Designing a small helical binder for a cupin domain

The site on this cupin domain-containing protein from Pseudomonadota poses a mixed chemical problem. Its strands and loops present greasy leucines, isoleucines and prolines among histidines, acidic groups and backbone amides. A binder has to cover the nonpolar surface without burying polar groups unpartnered.

Target sequence: MRAEVLLKTSASWDGKAYAAYPKGKPELTLLKITIPPHTNLPWHTHPMPNAAYVLSGSLTVEKKADGLQKPLRTGDTLPEMVGETHRGFTGDEAVELLVFYAGSPGMALSHPAD

Starting binder, 65 residues: QRLSDMSFEELRELAEEFMRLFLRLRRAVRRGESPGEIRRLAQELMRFRKRNGLNDEIIAAMFAV

All structures and binding effects described here come from computation, not measurement. The binder meets the target mainly through helix 1, helix 3 and its C-terminal tail. Each candidate is compared with the baseline, the best design so far.

1. If F22Y goes ahead, the baseline is predicted to be outperformed. In helix 1, Phe22 lies against target His111 and Pro112. Tyrosine keeps that packing and adds a hydrogen bond to His111, which probably explains the gain. Tyr22 is kept.

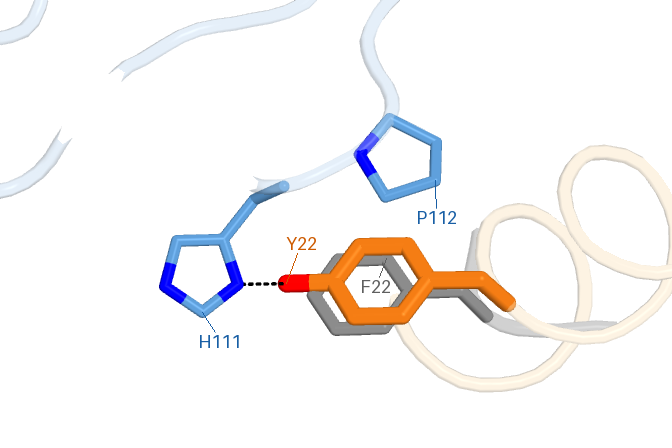
F22Y beside target His111 and Pro112, with the old side chain gray, the new one orange and target residues blue. Here and below, any dashes link polar atoms that lie close in one sampled model; some don't hold up in repeat predictions, and the text doesn't count them.

2. Carrying F63Y, the candidate is probably a weaker binder than the baseline. In the tail, Phe63 rests on target Pro42, His44 and Pro112, while its backbone hydrogen-bonds to His44 and Ser110. Tyrosine preserves all this and even adds packing on Ser110, but its hydroxyl gains no partner and may be costly to bury. Phe63 stays.

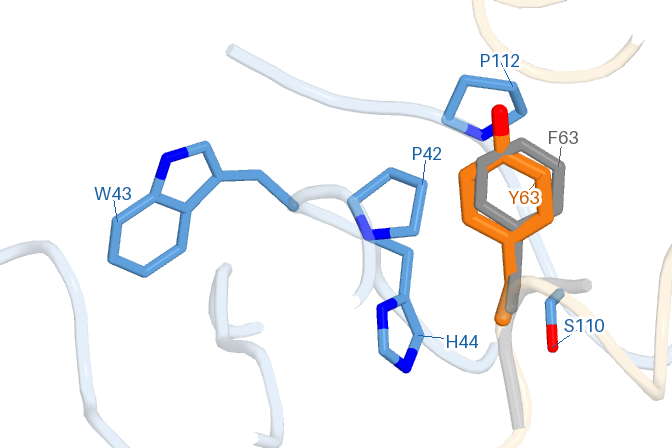
F63Y among target Pro42, Trp43, His44, Ser110 and Pro112.

3. After A61N and F63L, the predicted affinity is far lower. Ala61 in helix 3 sits by target Leu31, a poor neighbour for an amide, and leucine removes the ring at binder position 63. No reliable bound arrangement emerges, so either could be responsible. Both are dropped.

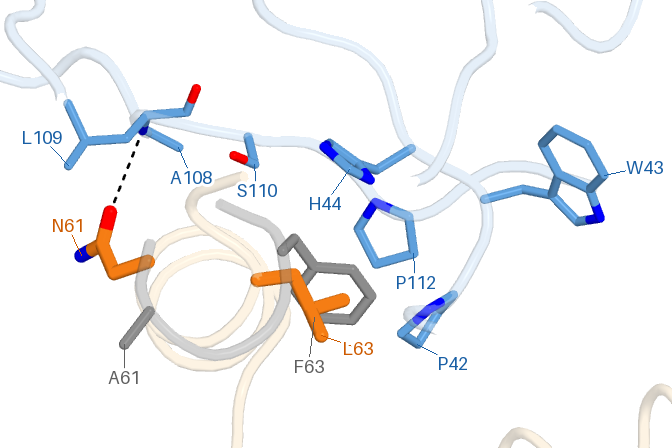
A61N and F63L near target Pro42, His44, Leu109 and Pro112.

4. With R27F, the modelled association seems to deteriorate. Arg27 in helix 1 forms a salt bridge with target Asp114 in the starting design, but here neither it nor phenylalanine holds a steady contact. An exposed hydrophobic ring may be the cost. Arg27 remains.

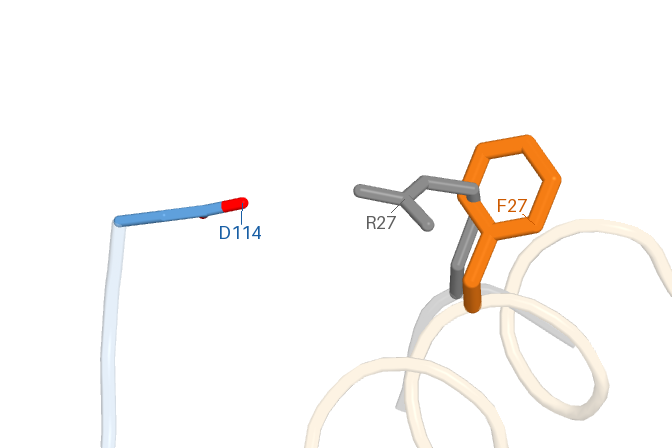
R27F near target Asp114.

5. Under Y22E and L23R, the interaction is predicted to be disfavoured. Glu22 loses the hydrogen bond and packing with target His111 and only grazes Pro112. Arg23 trades leucine's packing on target Ala113 and Asp114 for a hydrogen bond to the Asp114 backbone, apparently too little compensation. Neither is kept.

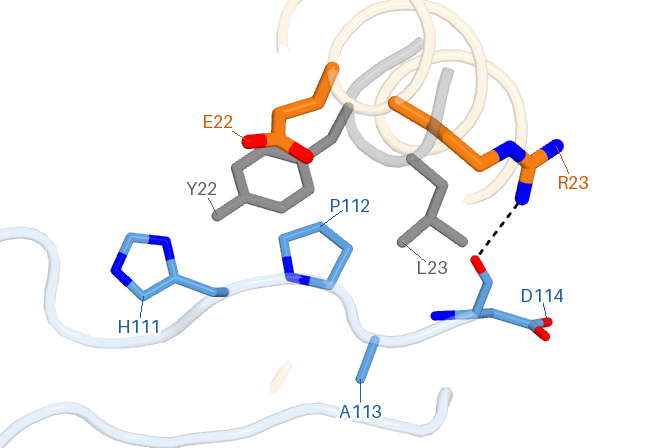
Y22E and L23R beside target His111, Pro112, Ala113 and Asp114.

6. If F8D goes ahead, the candidate is expected to outperform the baseline. Phe8, early in helix 1, covers target Pro36 and Thr39, whereas aspartate just brushes Pro36. Meanwhile, binder Glu57 gains packing on target Leu31. The binder may settle differently, and an acid often suits the start of a helix, but the cause is uncertain. Asp8 is kept.

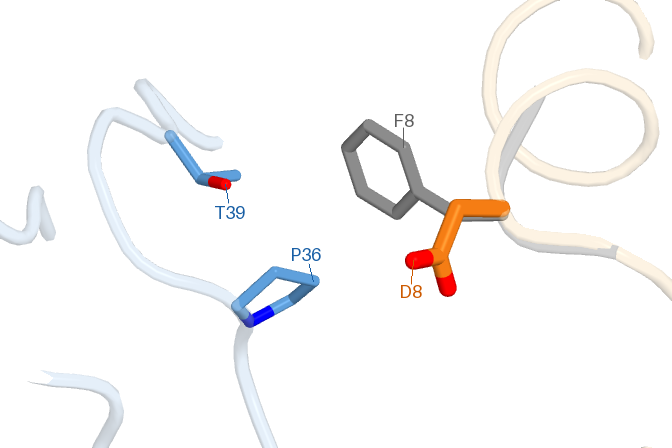
F8D near target Pro36 and Thr39.

7. Carrying E57D and F63W, the candidate is probably a far weaker binder than the baseline. No dependable complex is predicted. In helix 3, the shorter aspartate may miss target Leu31, while tryptophan may overfill the space between target Pro42, His44 and Pro112. Both are dropped.

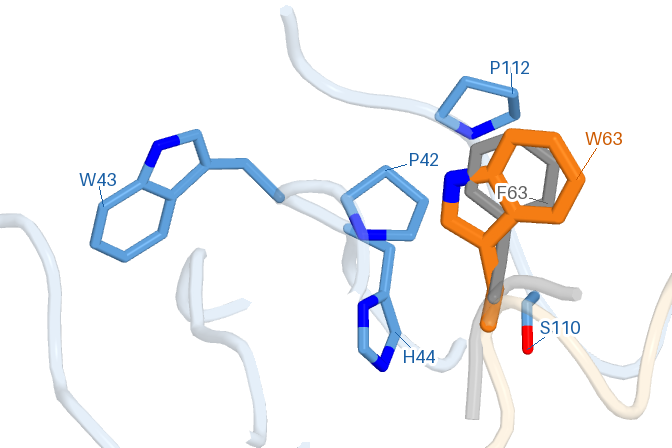
F63W among target Pro42, Trp43, His44, Ser110 and Pro112.

8. After L23Y and F63W, the computed affinity is far lower. Larger rings replace the leucine beside target Ala113 and Asp114 and the tail's phenylalanine, and again the binder finds no convincing placement. Trp63 is the common suspect, though it is not tested alone. The baseline stands.

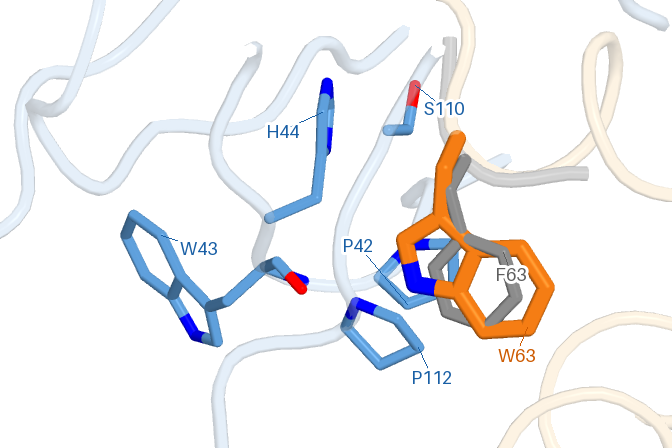
F63W beside target Pro42, Trp43, His44, Ser110 and Pro112.

9. With R27A, the predicted association seems to hold. Arg27 only skims target Asp114 in this baseline, so shortening it sacrifices little. This suggests that the earlier R27F penalty comes from adding the ring rather than losing the charge. Arg27 stays.

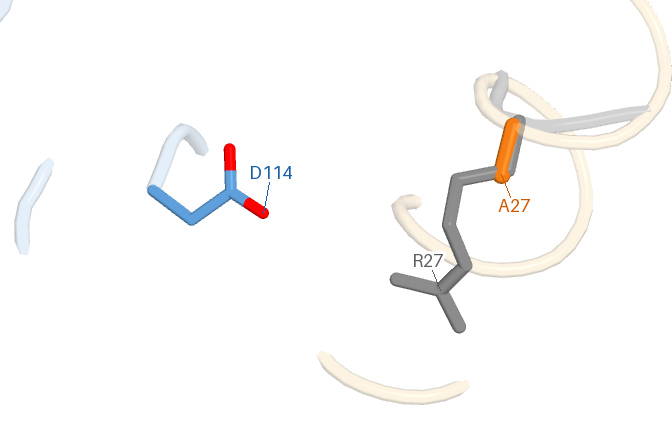
R27A near target Asp114.

10. Under M19A and D56N, the modelled interaction is favoured. In helix 1, alanine maintains methionine's packing on target Pro112. In helix 3, Asp56 has only glancing contact with target Met107 and Leu109, whereas asparagine, whose amide can donate as well as accept, hydrogen-bonds to the Met107 backbone. That bond is a plausible contributor, but the effects cannot be separated. Both are kept.

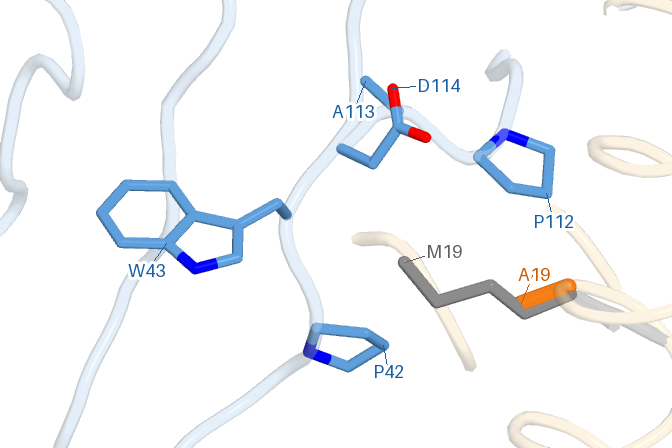
M19A near target Trp43, Pro112 and Ala113.

11. If E13A goes ahead, the baseline is expected to be roughly matched. Neither side chain at this helix 1 position makes lasting contact with the target, which fits the neutral result. Glu13 remains.

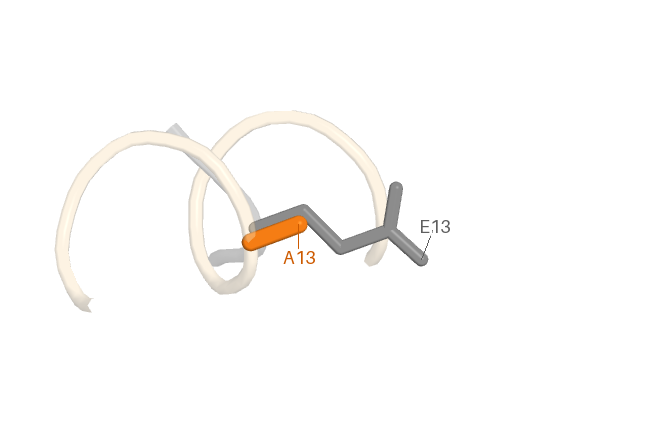
E13A, with no target residue close enough to draw.

12. Carrying M62F, the candidate is probably a weaker binder than the baseline. At the end of helix 3, both side chains merely brush target Leu41 and Pro42. Binder Ala64 actually gains packing on target Ile33 and a backbone hydrogen bond to His44, so the contacts leave the decline unexplained. Met62 stays.

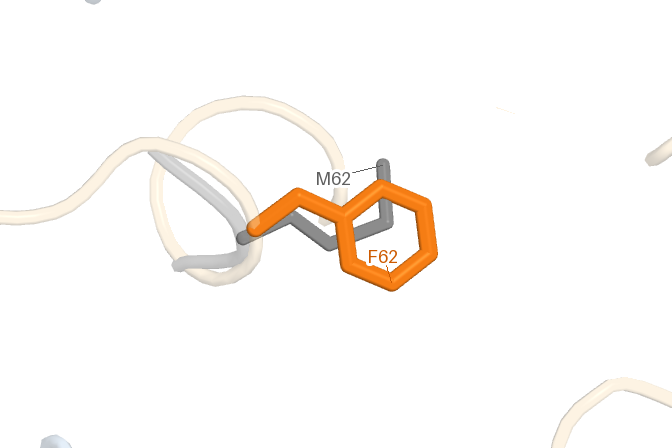
M62F, with no target residue near enough to show.

13. After F63M, the predicted affinity is lower. Methionine still packs on target Pro42, His44 and Pro112 and adds Ser110, but the backbone hydrogen bonds to His44 and Ser110 disappear, as does the one between binder Val65 and target Gly88. Scattered new packing does not compensate. The rigid ring may hold the tail in register, and Phe63 is retained.

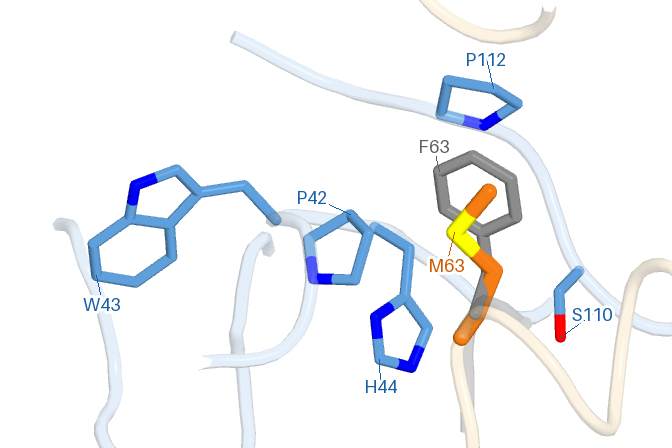
F63M among target Pro42, Trp43, His44, Ser110 and Pro112.

14. With D8Y and A60L, the computed association seems to deteriorate. Tyr8 reaches target Thr39, and Leu60 in helix 3 adds target Tyr101 to alanine's contact with Leu109. Binder Ala64 gains backbone hydrogen bonds, but Asn56 loses its bond to target Met107 and Glu57 leaves target Leu31. The added bulk may displace helix 3. Neither substitution is kept.

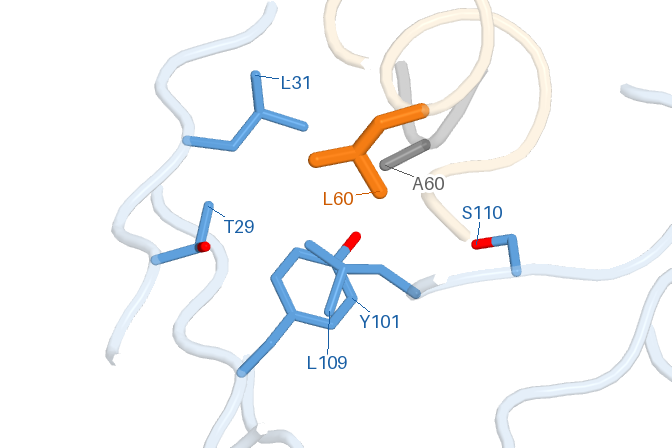
A60L near target Leu31, Tyr101 and Leu109.

15. Under R26L and F63L, the interaction is expected to be disfavoured. In helix 1, a light touch on target Pro112 by Arg26 becomes an equally light one on Asp114 by leucine. Leu63 still packs in the ring's place but loses the backbone hydrogen bond to target Ser110, echoing methionine. A new salt bridge from binder Arg30 to target Asp114 does not rescue the pair, which is dropped.

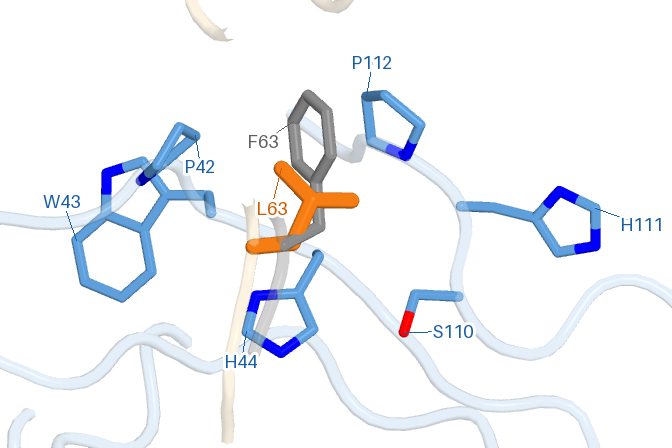
F63L among target Pro42, His44, Ser110 and Pro112.

16. If F18I and R27A go ahead, the baseline is predicted to remain the better binder. Phe18 in helix 1 packs on target Pro112, which isoleucine hardly reaches, and Ala27 gives up a marginal contact with target Asp114. Since R27A alone is neutral on an earlier baseline, the lost ring is the likelier cause. Both are dropped.

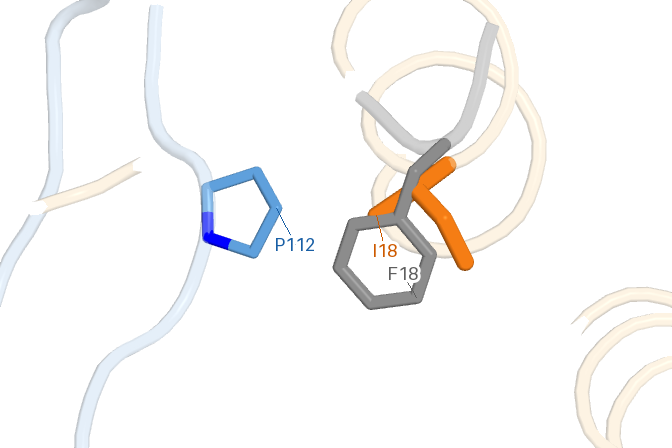
F18I beside target Pro112.

17. Carrying R26Y and N56T, the candidate is probably a far weaker binder than the baseline. Neither new side chain engages the target steadily. Arg26 has only a faint contact with target Pro112 to lose, but position 56 forfeits its hydrogen bond to the target Met107 backbone, perhaps because threonine is too short. Neither is kept.

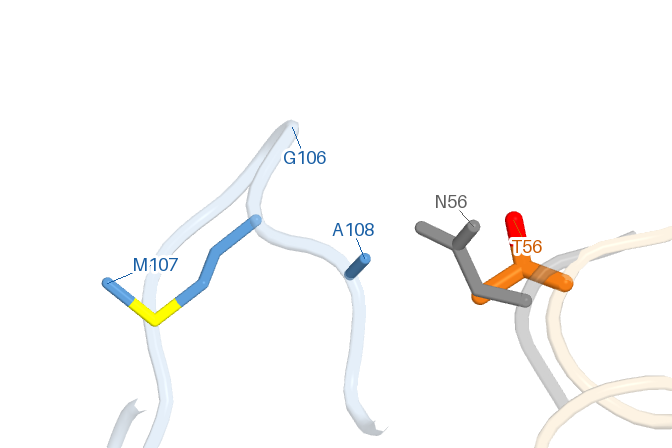
N56T near target Gly106, Met107 and Ala108.

18. After L3V and A61V, the modelled affinity is higher. Near the N-terminus, Val3 grazes target Leu31, where Leu3 has no steady contact. Val61 also grazes Leu31 but loses alanine's faint contact with target Ile33. The backbone of binder Val65 switches its hydrogen bond from target Gly88 to His86. These subtle shifts do not clearly explain the gain. Both valines are kept.

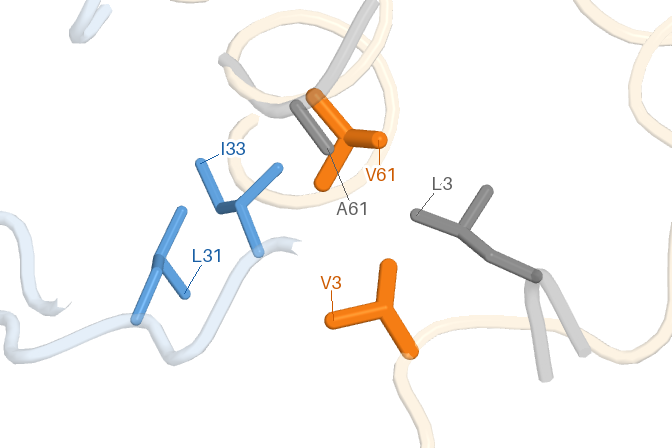
L3V and A61V near target Leu31 and Ile33.

19. With L23W, the predicted association seems to deteriorate sharply. Leu23 packs on target Pro112, Ala113 and Asp114. Tryptophan loses the Asp114 contact, and the salt bridge that binder Arg27 makes to Asp114 in this baseline also goes. The large ring probably crowds the target's C-terminal end. Leu23 stays.

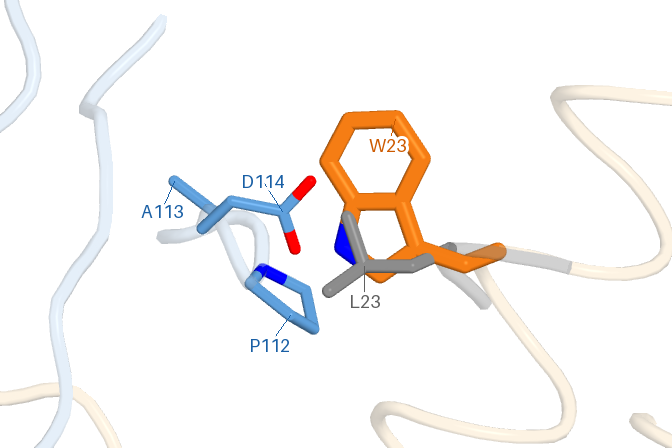
L23W beside target Pro112, Ala113 and Asp114.

The best design is candidate 18, which combines L3V, F8D, M19A, F22Y, D56N and A61V. It is predicted to bind far better than the starting design, with a confidently modelled interface.

Final binder: QRVSDMSDEELRELAEEFARLYLRLRRAVRRGESPGEIRRLAQELMRFRKRNGLNNEIIAVMFAV

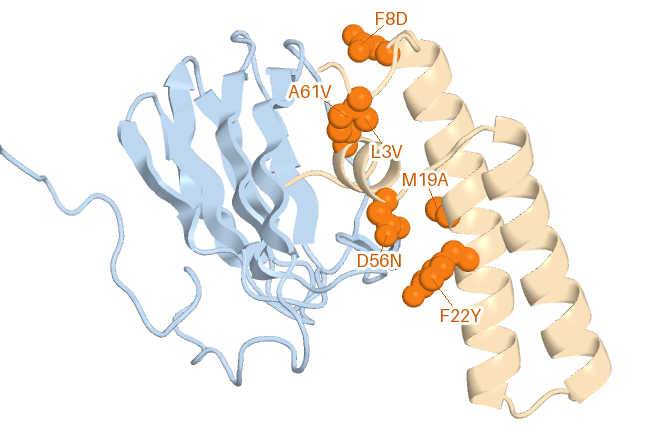
The final complex, with the target pale blue, the binder pale orange and side chains that differ from the start as orange spheres.

For this target, the predictions favour a helix 1 that surrounds target Pro112 with an aromatic Phe18, a small Ala19, a moderately sized Leu23 and Tyr22, which also hydrogen-bonds to target His111. In the tail they favour Phe63, packed among target Pro42, His44 and Pro112 with its backbone bonded to His44 and Ser110. Every candidate that replaces it fares worse. Binder Val65 extends the interface to target Leu59, Leu97 and His86.

In helix 3, the favoured arrangement has the Asn56 amide bonded to the target Met107 backbone, Glu57 against target Leu31, and compact nonpolar residues at 60 and 61, though this evidence comes from paired substitutions. Binder position 8 does better with aspartate than phenylalanine, and the Arg27 salt bridge appears optional. The predictions argue against large rings at binder positions 23, 27 and 62, against charges replacing the 22 and 23 pair, and against added packing that costs hydrogen bonds to the target.